Interviewer: What is the target, and where does the binder sit on it?

Designer: The target is a DUF1877 domain-containing protein. Its site combines largely hydrophobic strands with neighbouring loops and helices, and a 70-residue minibinder covers it with two helices and an N-terminal loop. All structures and binding outcomes here are predictions, with no affinity measurements behind them.

Interviewer: The target sequence is: MGALFGYFAAADDDDALGAVVRDDDEPFGTGYDGTVVKGLDPVVALGPAEELLTGRSAAELRADPRCGGLVGTSEDGEALVLSLSDALRDALARCGDAAPAEVAARWAATDGLFPGVPDPEHLADFLRELAALAARAAARGGRLYCWVCP

The starting binder, our first template, is: QDYKGEDSFLSKNMTDAEHEQNYASEMGLYESLKWKYEQLGGKDKKEFAKALSYLKSKFEERYEAFLASR

What does L33Y do in the binder's first helix?

Designer: L33 rests against target L82. With tyrosine, predicted affinity falls sharply. The ring reaches target V43 and L80 as well, but probably brings too much bulk into a hydrophobic space that suits leucine.

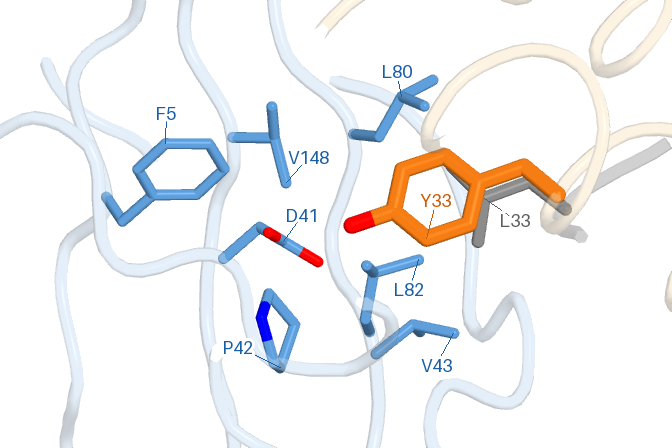
L33Y is shown near target V43, L80 and L82, with the old side chain gray, the new one orange and target residues blue. The close-ups each come from a single predicted structure, whose polar contacts are dashed; the text follows the consensus of the predictions, so the two can differ.

Interviewer: What about G28F, in the same helix?

Designer: G28 only grazes target V44. The change brings a predicted gain, and this design becomes the template. Phenylalanine packs against V44, plausibly covering nonpolar surface that glycine leaves open. Binder K36 also picks up target L70.

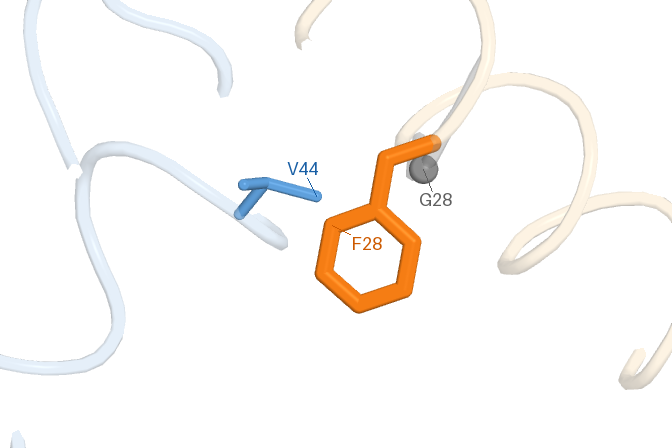
G28F is shown beside target V44.

Interviewer: And L33W?

Designer: Again the leucine starts against target L82, and the predicted loss is large. Tryptophan adds target V43 and L80 and a hydrogen bond to the G68 backbone. However, the binder shifts: its D7 loses a salt bridge to target K38, and its E18 leaves target P115 and G116. Making room for a big ring seems to cost contacts elsewhere.

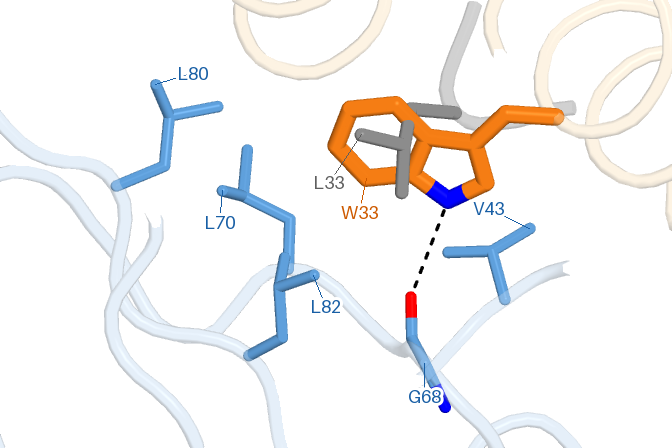
L33W appears with target V43, G68, L70, L80 and L82.

Interviewer: How does F28H compare with the template?

Designer: F28 lies against target V44, and predicted affinity holds steady with histidine. The smaller, more polar ring keeps that contact, which may be all this position needs. The template retains phenylalanine.

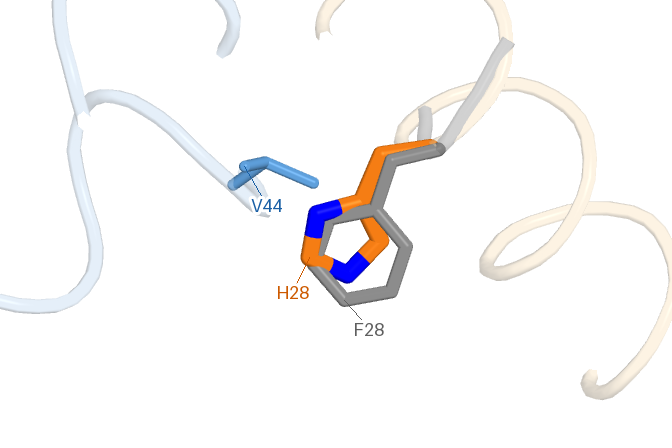
F28H is drawn next to target V44.

Interviewer: What happens with A51G, in the second helix?

Designer: A51 nestles against target T73, G77 and L80. Removing its methyl group is expected to hurt. Glycine hardly reaches those residues, and binder F48 loses target L80 too. Looser packing is a likely cause, perhaps along with glycine's tendency to destabilize helices.

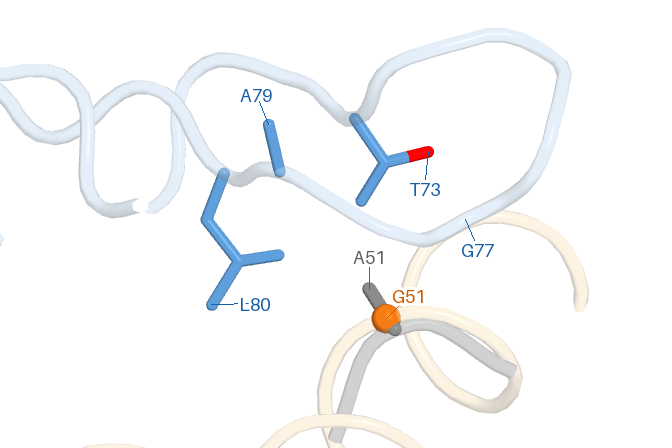
A51G is shown among target T73, G77, A79 and L80.

Interviewer: And nearby F48I?

Designer: F48 spreads over target L70, V71, G72, T73 and L80. The change is predicted to be harmless, though it is not kept. Isoleucine holds only L70, so the ring's wider footprint may add little.

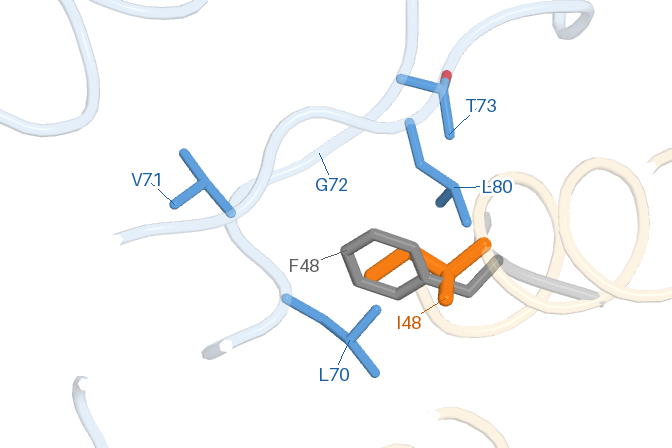
F48I appears with target L70, V71, G72, T73 and L80.

Interviewer: What does L10P do in the binder's loop?

Designer: L10 touches target M1. The predicted effect is neutral, and leucine stays. Proline instead brushes target K38 and G39, while binder Y3 gains target V36 and binder K36 loses target L70. These small trades may cancel out.

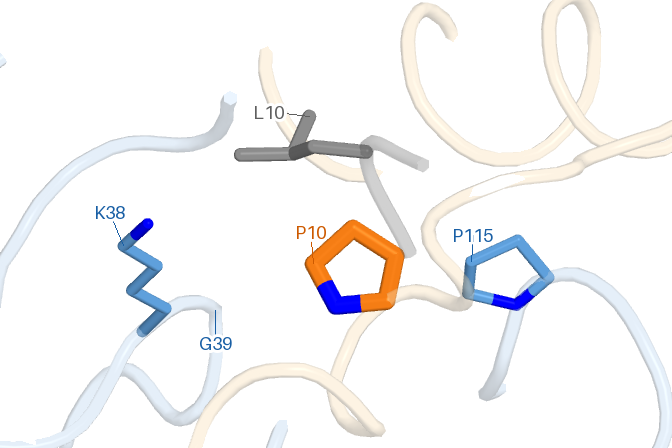
L10P is shown near target K38, G39 and P115, with the old binder laid onto the new pose.

Interviewer: And S11P, next door?

Designer: S11 has no lasting contact with the target. Predicted affinity rises, making this design the template. Proline settles against target P115. Binder D7 gives up its salt bridge to target K38 but gains a backbone-to-backbone hydrogen bond with it, a hydrogen bond to target H122 and packing against target V37. Because proline restricts the backbone, it may hold the loop in a shape that fits the target.

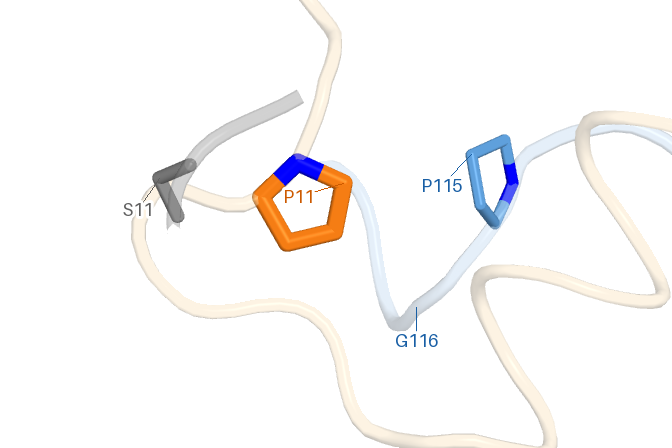
S11P is shown by target P115 and G116, with the old binder overlaid on the new pose.

Interviewer: What about reversing a charge with K4D?

Designer: K4 has no regular partner on the target, and predicted affinity is essentially unchanged. Aspartate finds none either, which probably explains why the charge matters so little.

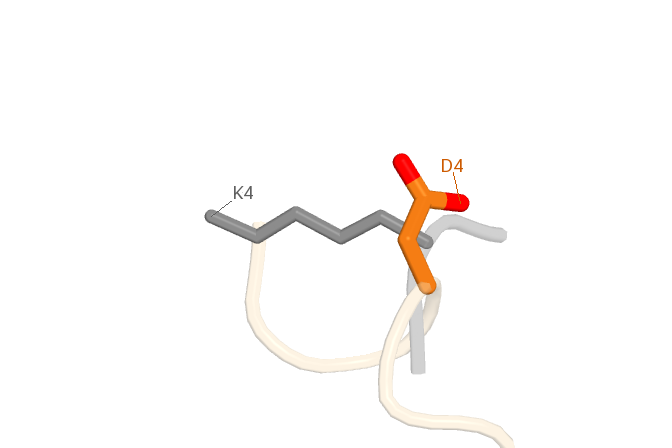
K4D is shown with no target residue near enough to draw.

Interviewer: How does D7I fare?

Designer: D7 touches target V37 and H122, hydrogen-bonds to H122 and the K38 backbone, and sits near the target's similarly charged E129. There is no clear predicted gain or loss. Isoleucine keeps only the backbone bond, which needs no particular side chain. Relief from charge repulsion may offset the lost contacts.

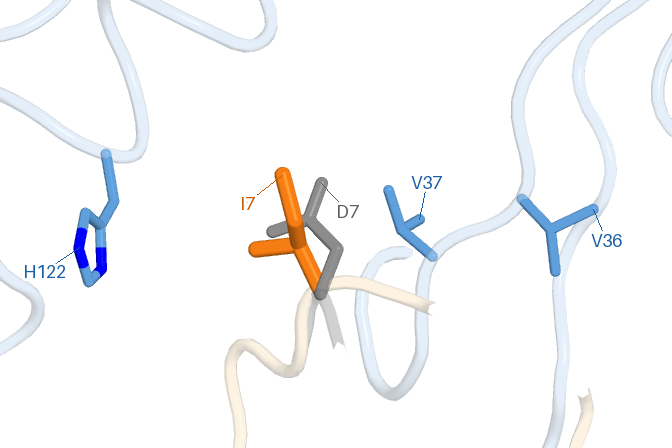
D7I appears beside target V36, V37 and H122.

Interviewer: And Y3E?

Designer: Y3 leans on target L4, P27 and V36. Predicted affinity stays about level. Glutamate makes no steady contact, but binder D2 gains a salt bridge to target K38 and binder E47 meets target T73, possibly compensating.

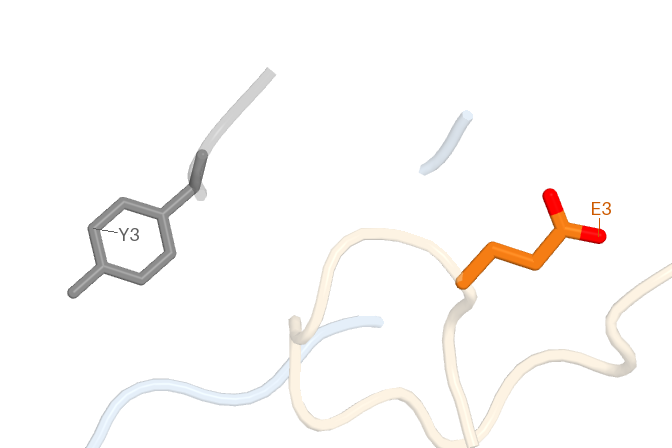
Y3E is shown with the old binder laid onto the new pose and no target residue in drawing range.

Interviewer: What comes of S8D?

Designer: S8 sits against target K38. The change is expected neither to help nor to hurt. Aspartate touches the same lysine without forming a salt bridge, so placing opposite charges close together is apparently not enough.

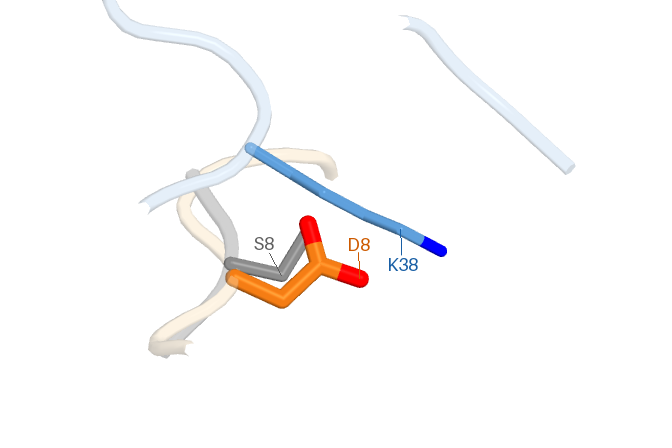
S8D is drawn beside target K38.

Interviewer: What about P11H?

Designer: P11 rests on target P115. The predicted effect is negative, so proline remains. Histidine finds no stable contact, and binder D7 loses its backbone bond to target K38 and its packing against V37 and H122. That supports the idea that proline organizes the surrounding loop.

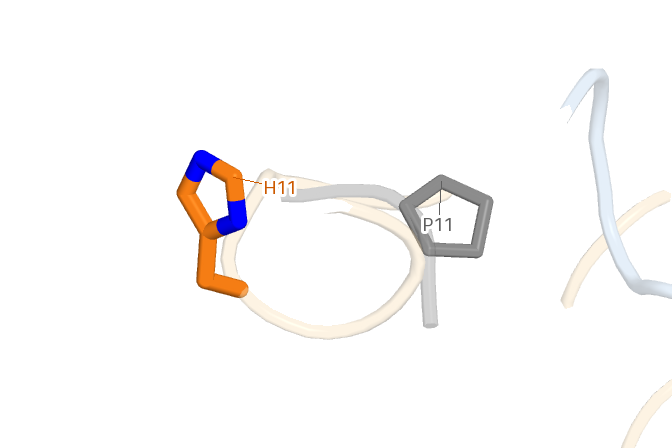
P11H is shown with the old binder overlaid on the new pose and no target residue close enough to draw.

Interviewer: And F28I?

Designer: F28 covers target V44, and swapping it leaves predicted affinity about the same. Isoleucine covers V44 too. Since phenylalanine, histidine and isoleucine all serve, reaching that valine seems to matter more than having a ring.

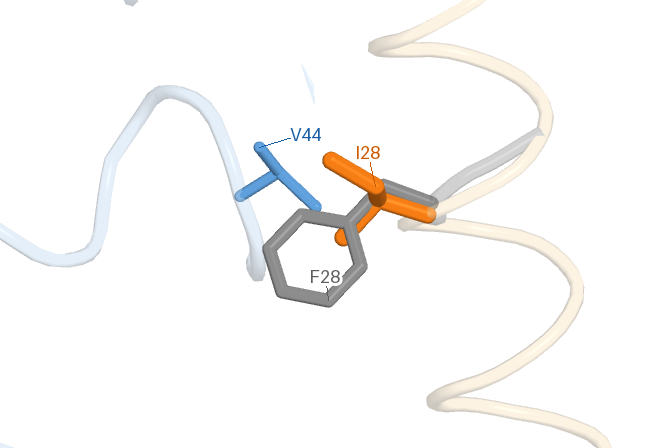
F28I appears next to target V44.

Interviewer: What does D2L do?

Designer: In the template, D2 makes no persistent target contact. Leucine is predicted to be harmless, without benefit. It also stays free of the target, so its hydrophobic side chain presumably has nothing to bury itself against.

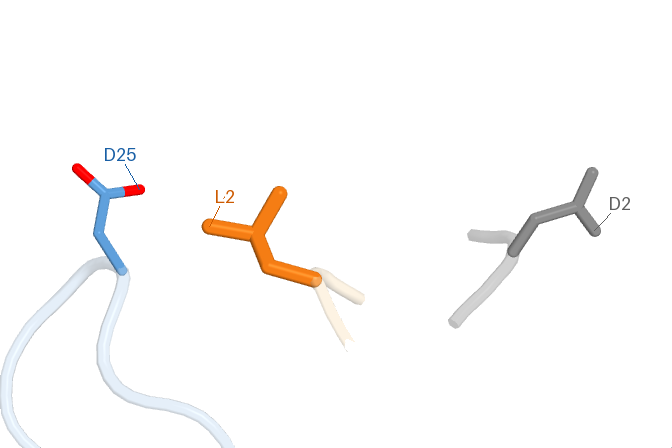
D2L is shown near target D25, with the old binder laid onto the new pose.

Interviewer: How about L55M, in the second helix?

Designer: L55 presses on target P150. Predicted affinity hardly moves. Methionine, similarly sized and nonpolar, keeps the contact and seems to do the same job, although binder M14 loses touch with target P115.

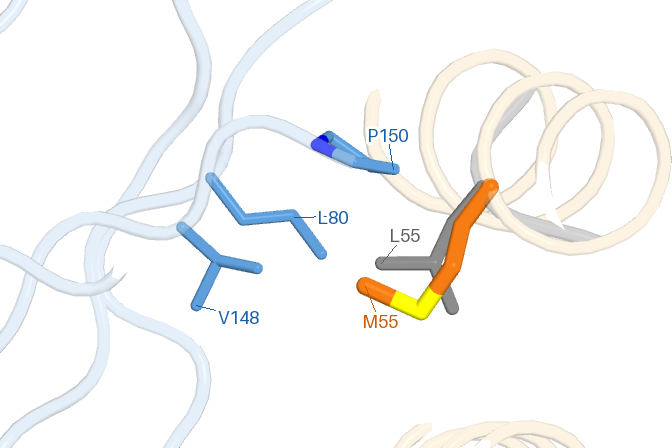
L55M is drawn with target L80, V148 and P150.

Interviewer: And D2K?

Designer: D2 lacks a steady target partner, and the predicted effect of reversing its charge is neutral. Lysine merely skims target P27, suggesting that this position contributes little whether acidic, basic or hydrophobic.

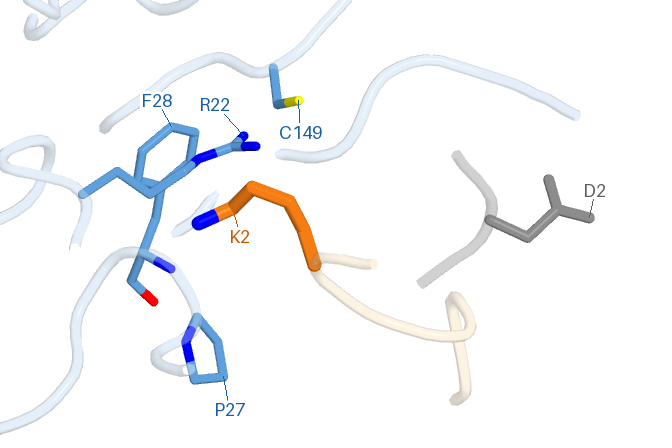
D2K is shown near target R22, P27, F28 and C149, with the old binder overlaid on the new pose.

Interviewer: Which design comes out best overall?

Designer: The one carrying G28F and S11P, with a large predicted gain over the start and a confidently modelled interface. Its sequence is: QDYKGEDSFLPKNMTDAEHEQNYASEMFLYESLKWKYEQLGGKDKKEFAKALSYLKSKFEERYEAFLASR

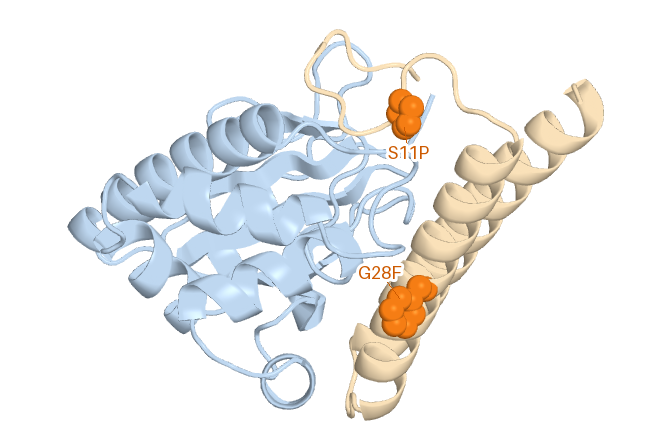
The whole final complex shows the target in pale blue and the binder in pale orange, with the G28F and S11P side chains as orange spheres.

Interviewer: So what does this target want from a binder?

Designer: The predictions favor closely fitted packing along both helices and a well-shaped loop. On the binder's first helix, that means leucine at 33 against target L82, and a side chain at 28 that reaches target V44, aromatic or not. On the second, they favor alanine over glycine at 51, beside target T73 and L80. Phenylalanine or isoleucine suits 48 against target L70, and leucine or methionine suits 55 against target P150.

In the binder's loop, they favor proline at 11 against target P115, along with backbone pairing to target K38. Binder F9 shares in that pairing and lies among target V37, L40, L123 and F126. Binder L29 meets target F5 and V43, and binder K36 hydrogen-bonds to the target backbone at R62, D64 and C67. Those three binder residues look important, though no change tests them.

The changes at binder positions 2, 3, 4, 7, 8 and 10 are predicted to matter little. What the predictions argue against is a large aromatic at 33, even one that adds contacts, glycine at 28 or 51, and serine or histidine in place of proline at 11.